# Side-chain replacements in a minibinder against a Pseudoalteromonas mobilisation domain protein

The target was a bacterial mobilisation domain-containing protein from Pseudoalteromonas, and the sequence used may represent a single domain of it. The binder was a 64-residue miniprotein of three helices.

Target sequence: MDSPEHKKDYQKQYMAEFRKHHKRVELNFTLAEYRDFKKAAQQEKLTVSQTVKNMAMAYQQQHYFIPAELKEKLDTLHFLIRNVANNINQIAHRSNTLQVMVHENELLMELKKLEDLVTEYTLKGLKK

Starting binder sequence: MSEIDEAAKSTIKEIKAIKKAIKQLKGPDEDKLLEALDVLEKMLQTTDDDEFAKLFEEFKKIMQ

Predicted structure:
């Protein structure tokens, strides 16, 4: 059995190690801002702090915070478009003549533009 | 039949599914996306290298 002093020392060591790797930030919100964040947090069963952190991390890494149902549909469509892009590129390599007329880097760039545009369109449509 | 032809047929089915999803969403730029996907479908259907290259130029123009 752990003595009270050993358990207390363990918790002290844990918190010291935790603080070496974490920084705390304090934010002030207006009452209206807090109300909006609180509603979002309750819908996802998260704390307000966790909700704000998730939103900030998604924005910083250019990830959108997407409800799970919409994410599944987006992932499926993204996978299909990536398959389309890969197969078109493979087919473009069917002959040396075609490889001269259609530059691989240019083809891949244009297909990436399409992938991004369909992703953006789908996010806007599914968020309605 | 070559593996390229089978891949093209499978990819055309994927493009049609994408077009269907786009039509159901009724979002902005629907016509641009459908036109671009139609051109890609034609590129997959042709065995003529000159036609493929011409369609790619059309695709690039749409994506500008």

The site was a long, mostly helical surface in the C-terminal half of the target. It combined hydrophobic residues, including Leu80, Val84, Ile91, Leu107 and Leu117, with polar and charged ones such as Asn87, Arg94, Glu106 and Tyr121. All structures and binding effects described here were computed, not measured. Each trial altered the best design so far, called the parent, and was judged against it.

## Leu33His and Lys60Arg

Together, Leu33His in helix 2 and Lys60Arg in helix 3 were expected to hurt binding severely. In the parent, Leu33 lay against Leu117 and Tyr121 of the target, while Lys60 formed a salt bridge with target Glu106 and touched Glu110. The variant could not be placed reliably on the target, so its contacts were unknown. Histidine may have been too polar for the leucine's position, and arginine kept the charge in a different shape, but their effects could not be separated. The starting design remained the parent.

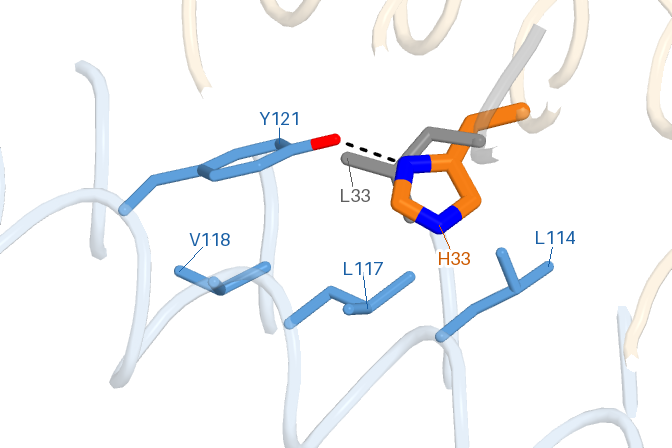
Leu33His near target Leu114, Leu117, Val118 and Tyr121, with the old side chain in gray, the new one in orange and target residues in blue. Dashes in these pictures mark polar contacts in a single prediction; the text goes by what most predictions agree on, which may be fewer bonds.

## Ile12Ser

The replacement Ile12Ser, in helix 1, was expected to help. Neither isoleucine nor serine made a lasting contact with the target. Elsewhere, binder Phe52 gained packing against target Ile91, while binder Ile4 and Leu40 lost theirs against Ile91 and Ile88, respectively. These shifts did not explain the benefit, although a smaller, polar residue may have changed how the helices settled. Ser12 was carried forward.

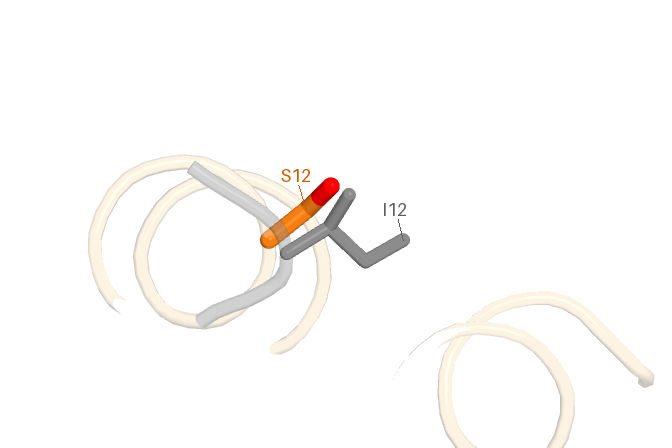
Ile12Ser, with no target residue near enough to be drawn.

## Glu14Lys and Met63Asp

Pairing Glu14Lys in helix 1 with Met63Asp in helix 3 was expected to hurt greatly. Glu14 had rested on target Leu80 and hydrogen-bonded to Asn83, and Met63 had covered target Lys113 and Leu114. No dependable model of the new complex emerged. One replacement reversed a charge and the other brought a carboxylate to a partly hydrophobic patch, so either could have been responsible. Neither was kept.

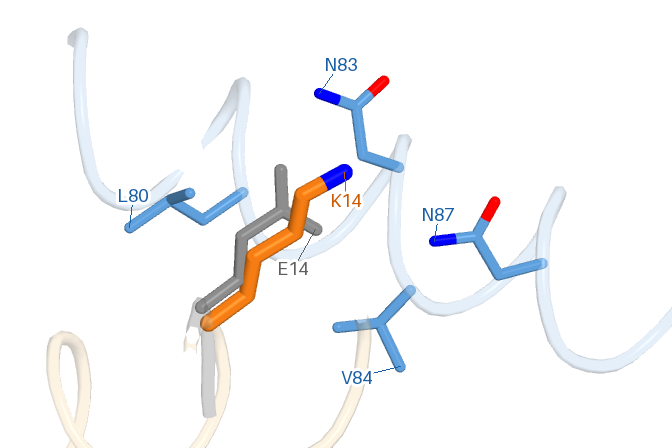
Glu14Lys with target Leu80, Asn83, Val84 and Asn87.

## Gly27Asn

In the loop after helix 1, Gly27Asn was expected to hurt. The glycine backbone had hydrogen-bonded to target Tyr121, whereas asparagine bonded to the backbone of that tyrosine and packed against it. However, binder Ile22 lost its own backbone hydrogen bond to Tyr121, and binder Phe52 parted from target Ile91. Accommodating a side chain in this loop may have cost more than the new contacts returned. The parent was unchanged.

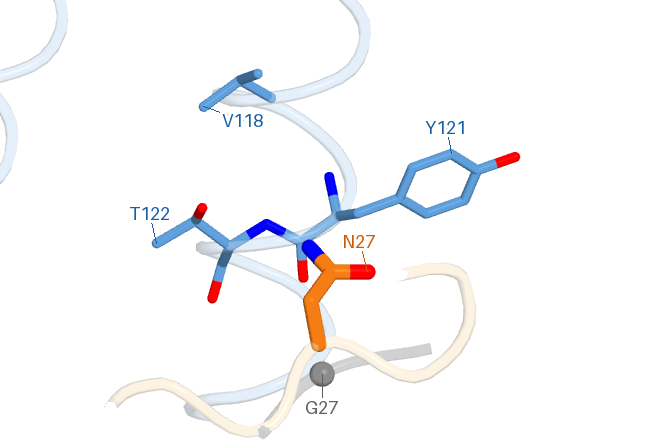
Gly27Asn beside target Val118, Tyr121 and Thr122.

## Glu14Gly

Glu14Gly, in helix 1, was expected to hurt binding badly. Glycine only grazed target Leu80, on which the glutamate had packed, and the hydrogen bond to Asn83 disappeared. New contacts from binder Leu25, Leu40 and Leu44 to target Gly125, Leu114 and Ile91, respectively, did not compensate. Plausible causes were the uncovering of Leu80 and the tendency of glycine to destabilise helices. Glu14 was retained.

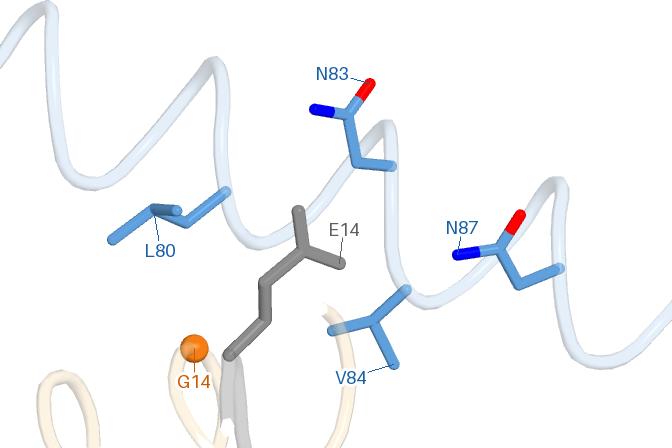
Glu14Gly opposite target Leu80, Asn83, Val84 and Asn87.

## Thr47Asp

Little change in binding was expected from Thr47Asp, in the loop between helices 2 and 3. Threonine made only glancing contact with target Arg94, and so did aspartate, while binder Phe52 lost its packing on target Ile91. Placing a negative charge near the arginine was thus not enough to form a salt bridge in the model. The replacement was not adopted.

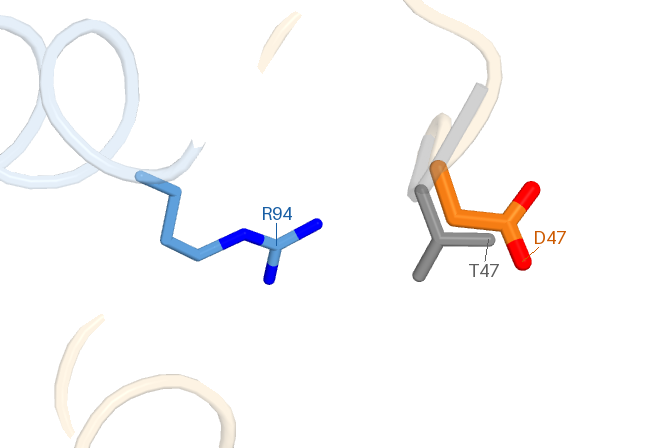
Thr47Asp near target Arg94.

## Leu33Ile

Leu33Ile, in helix 2, was expected neither to help nor to hurt appreciably. Isoleucine preserved the packing on target Leu117 and Tyr121 and added Val118, which binder Ile22 now also reached. The patch appeared to accept either aliphatic isomer, though the added contacts brought no clear advantage. The parent kept Leu33.

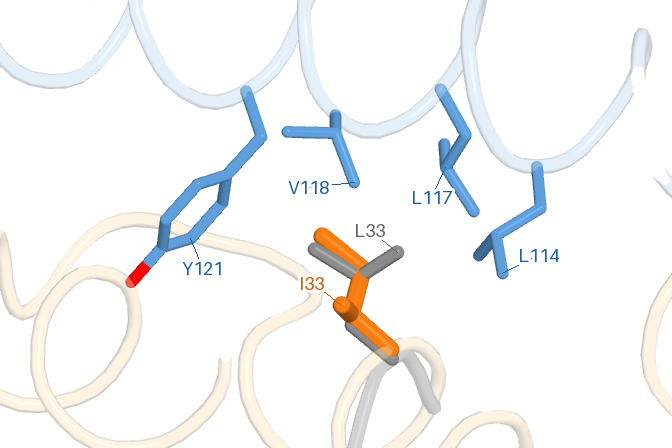
Leu33Ile among target Leu114, Leu117, Val118 and Tyr121.

## Lys60Met

The helix 3 replacement Lys60Met was expected to hurt severely. Lysine had paired with target Glu106 and lain against Glu110, but with methionine the binder's position became too uncertain to assign contacts. Because methionine is similarly long and flexible but uncharged, the result suggested that a positive charge mattered beside these glutamates. Lys60 stayed.

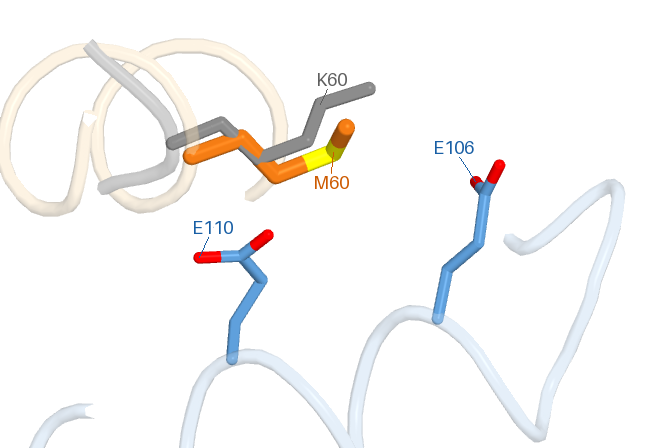
Lys60Met facing target Glu106 and Glu110.

## Leu25Phe

Near the end of helix 1, Leu25Phe was expected to hurt. Both side chains packed against target Tyr121 and Thr122, and the only contact lost was the distant one between binder Phe52 and target Ile91. The contacts offered little explanation, although the larger, rigid ring may have fitted less comfortably. The variant was set aside.

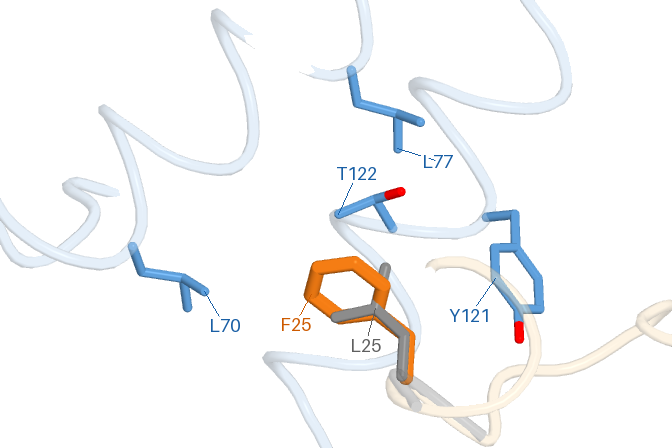
Leu25Phe with target Leu70, Leu77, Tyr121 and Thr122.

## Ala17Ile and Leu25Ser

Ala17Ile and Leu25Ser, both in helix 1, were jointly expected to hurt a great deal. Ile17 settled onto target Leu80, which alanine had scarcely reached. Ser25 still met target Tyr121 but lost the leucine's contact with Thr122. Reduced hydrophobic packing at position 25 was a reasonable explanation, though a penalty from the bulkier Ile17 could not be excluded. Both were discarded.

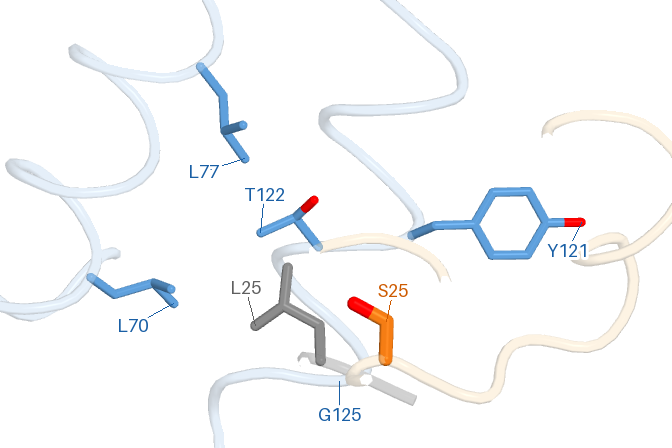
Leu25Ser near target Leu70, Leu77, Tyr121, Thr122 and Gly125.

## Ala7Leu and Gly27Asn

Combining Ala7Leu in helix 1 with Gly27Asn in the following loop was expected to help. Where alanine had only brushed target Asn87, leucine packed against Asn87, Gln90 and Ile91. Asn27 kept the glycine's backbone hydrogen bond to target Tyr121, adding packing and a bond to the tyrosine's backbone. Binder Asp29 gained a salt bridge to target Lys124, and binder Leu33 and Leu40 reached Val118 and Ile88, respectively. Binder Glu14 lost its bond to Asn83, and Phe52 its contact with Ile91.

Gly27Asn alone had been unfavourable in this same parent, so adding Leu7 made the difference, probably by filling space that alanine left empty. Ala7Leu was not tried alone, leaving open whether Asn27 contributed alongside it. Both passed into the new parent.

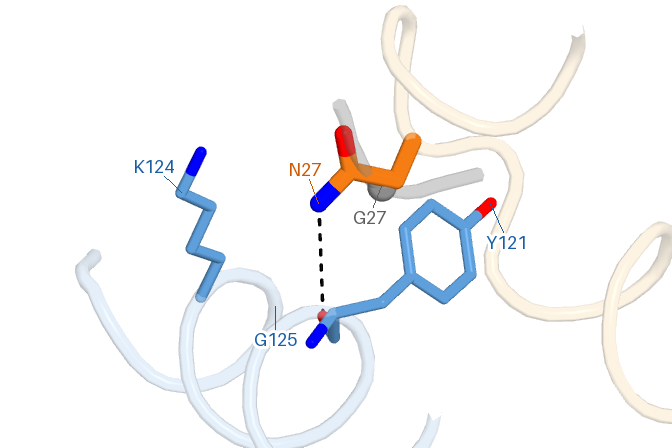
Gly27Asn beside target Tyr121, Lys124 and Gly125.

## Ile18Tyr

Ile18Tyr, in helix 1, was expected to hurt greatly. Isoleucine had sat among target Leu77, Leu80 and Ile81. Tyrosine kept Leu77 and Ile81 but exchanged Leu80 for Val118, and binder Phe52 lost contact with target Ala92. A long aromatic side chain with a polar tip probably suited this aliphatic cluster poorly. Ile18 was retained.

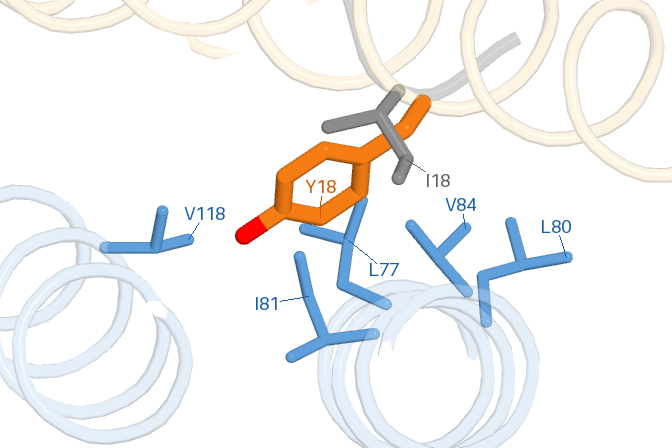
Ile18Tyr among target Leu77, Leu80, Ile81, Val84 and Val118.

## Phe56Leu

In helix 3, Phe56Leu was expected to hurt severely. The phenyl ring had spanned target Val102, Glu106, Leu107 and Glu110, whereas leucine met only His103. Binder Thr46 lost its backbone hydrogen bond to target Arg94, and binder Asp49 lost its salt bridge to Arg94 and its bond to Ser95. New contacts from binder Ile4, Glu14 and Asp49 to target Arg94, Asn87 and Gln99, respectively, suggested a shifted interface. The ring may therefore have held this part of the binder in register, and it was kept.

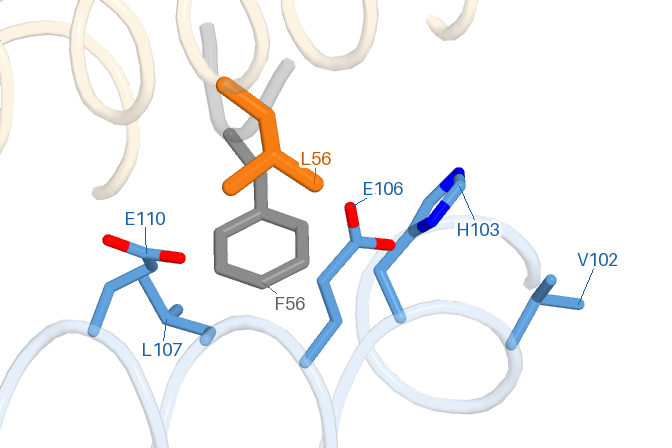
Phe56Leu with target Val102, His103, Glu106, Leu107 and Glu110.

## Leu33Ile in the Leu7, Asn27 parent

Repeated in the parent that now carried Leu7 and Asn27, Leu33Ile was expected to help. Both isomers packed on target Leu117, Val118 and Tyr121, so the visible gains lay elsewhere. Binder Glu14 recovered its hydrogen bond to target Asn83, binder Ile22 reached Val118, and the backbone of binder Pro28 bonded to Lys124. Given the earlier neutral result, the benefit seemed to depend on context, perhaps because the β-branched side chain let the altered loop settle more closely. Ile33 was carried forward.

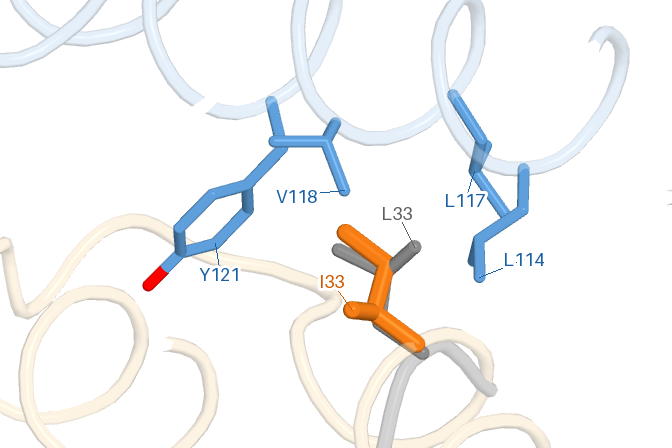
Leu33Ile against target Leu114, Leu117, Val118 and Tyr121.

## Leu37Thr

The replacement Leu37Thr, in helix 2, was expected to hurt badly. Neither residue had more than marginal contact with target Leu114. Yet binder Ile22 and Leu25 stopped packing on target Tyr121, and Ile22 lost its backbone hydrogen bond there, while binder Asp29 came against the tyrosine. Leu37 may have supported the binder's own core and so positioned helix 1 indirectly. The parent stood.

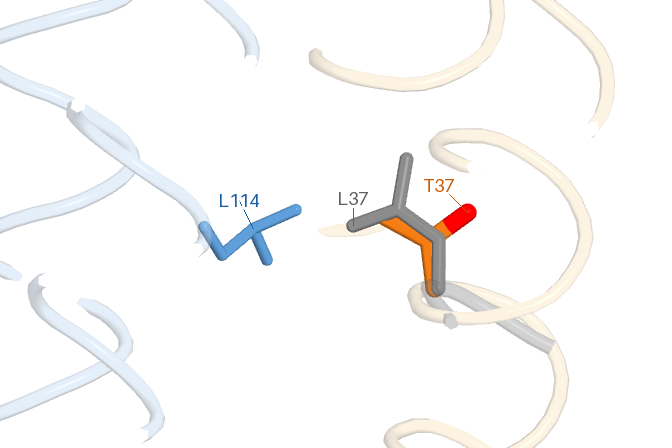
Leu37Thr near target Leu114.

## Glu14Gln

Glu14Gln, in helix 1, was expected to leave binding about the same. Glutamine maintained the packing on target Leu80 but lacked the glutamate's hydrogen bonds to Asn83 and Asn87. Set beside the glycine result, this suggested that packing and helix stability mattered more here than those bonds or the negative charge. Glu14 remained.

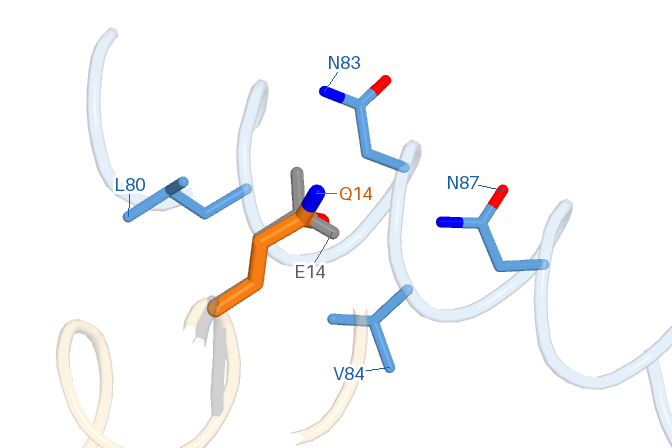
Glu14Gln with target Leu80, Asn83, Val84 and Asn87.

## The resulting design and the preferences of the target

The best design carried Ala7Leu, Ile12Ser, Gly27Asn and Leu33Ile. Together they were expected to help greatly relative to the start, and the interface was modelled with confidence.

Final binder sequence: MSEIDELAKSTSKEIKAIKKAIKQLKNPDEDKILEALDVLEKMLQTTDDDEFAKLFEEFKKIMQ

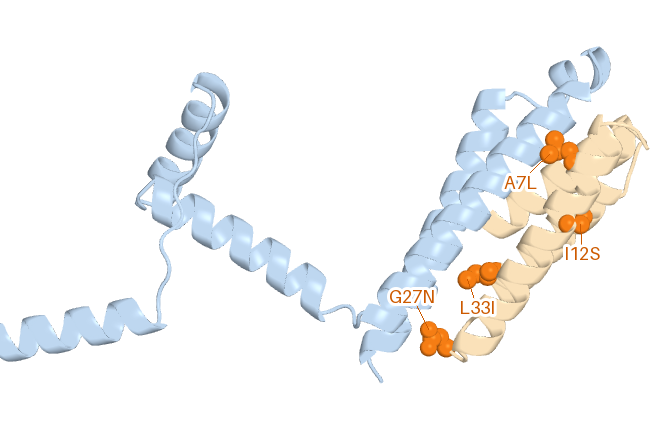
The whole final complex, with the target in pale blue, the binder in pale orange and side chains that differ from the start as orange spheres.

The predictions favoured a binder with closely fitted hydrophobic side chains along the length of the site. These were leucine at binder position 7 against target Asn87, Gln90 and Ile91, isoleucine at 18 against Leu80 and Ile81, and phenylalanine at 56 over Val102 and Leu107. Around target Tyr121, they favoured leucine at 25 and, once Leu7 and Asn27 were present, isoleucine at 33. Among polar binder residues, they favoured lysine at 60 beside target Glu106, either glutamate or glutamine at 14 over Leu80, and, for unclear reasons, serine at 12.

They argued against enlarging binder positions 18 or 25 to aromatics, shrinking Phe56, removing the charge of Lys60 or placing glycine at 14. They also favoured preserving binder Leu37, which appeared to support the interface while making almost no contact with the target itself.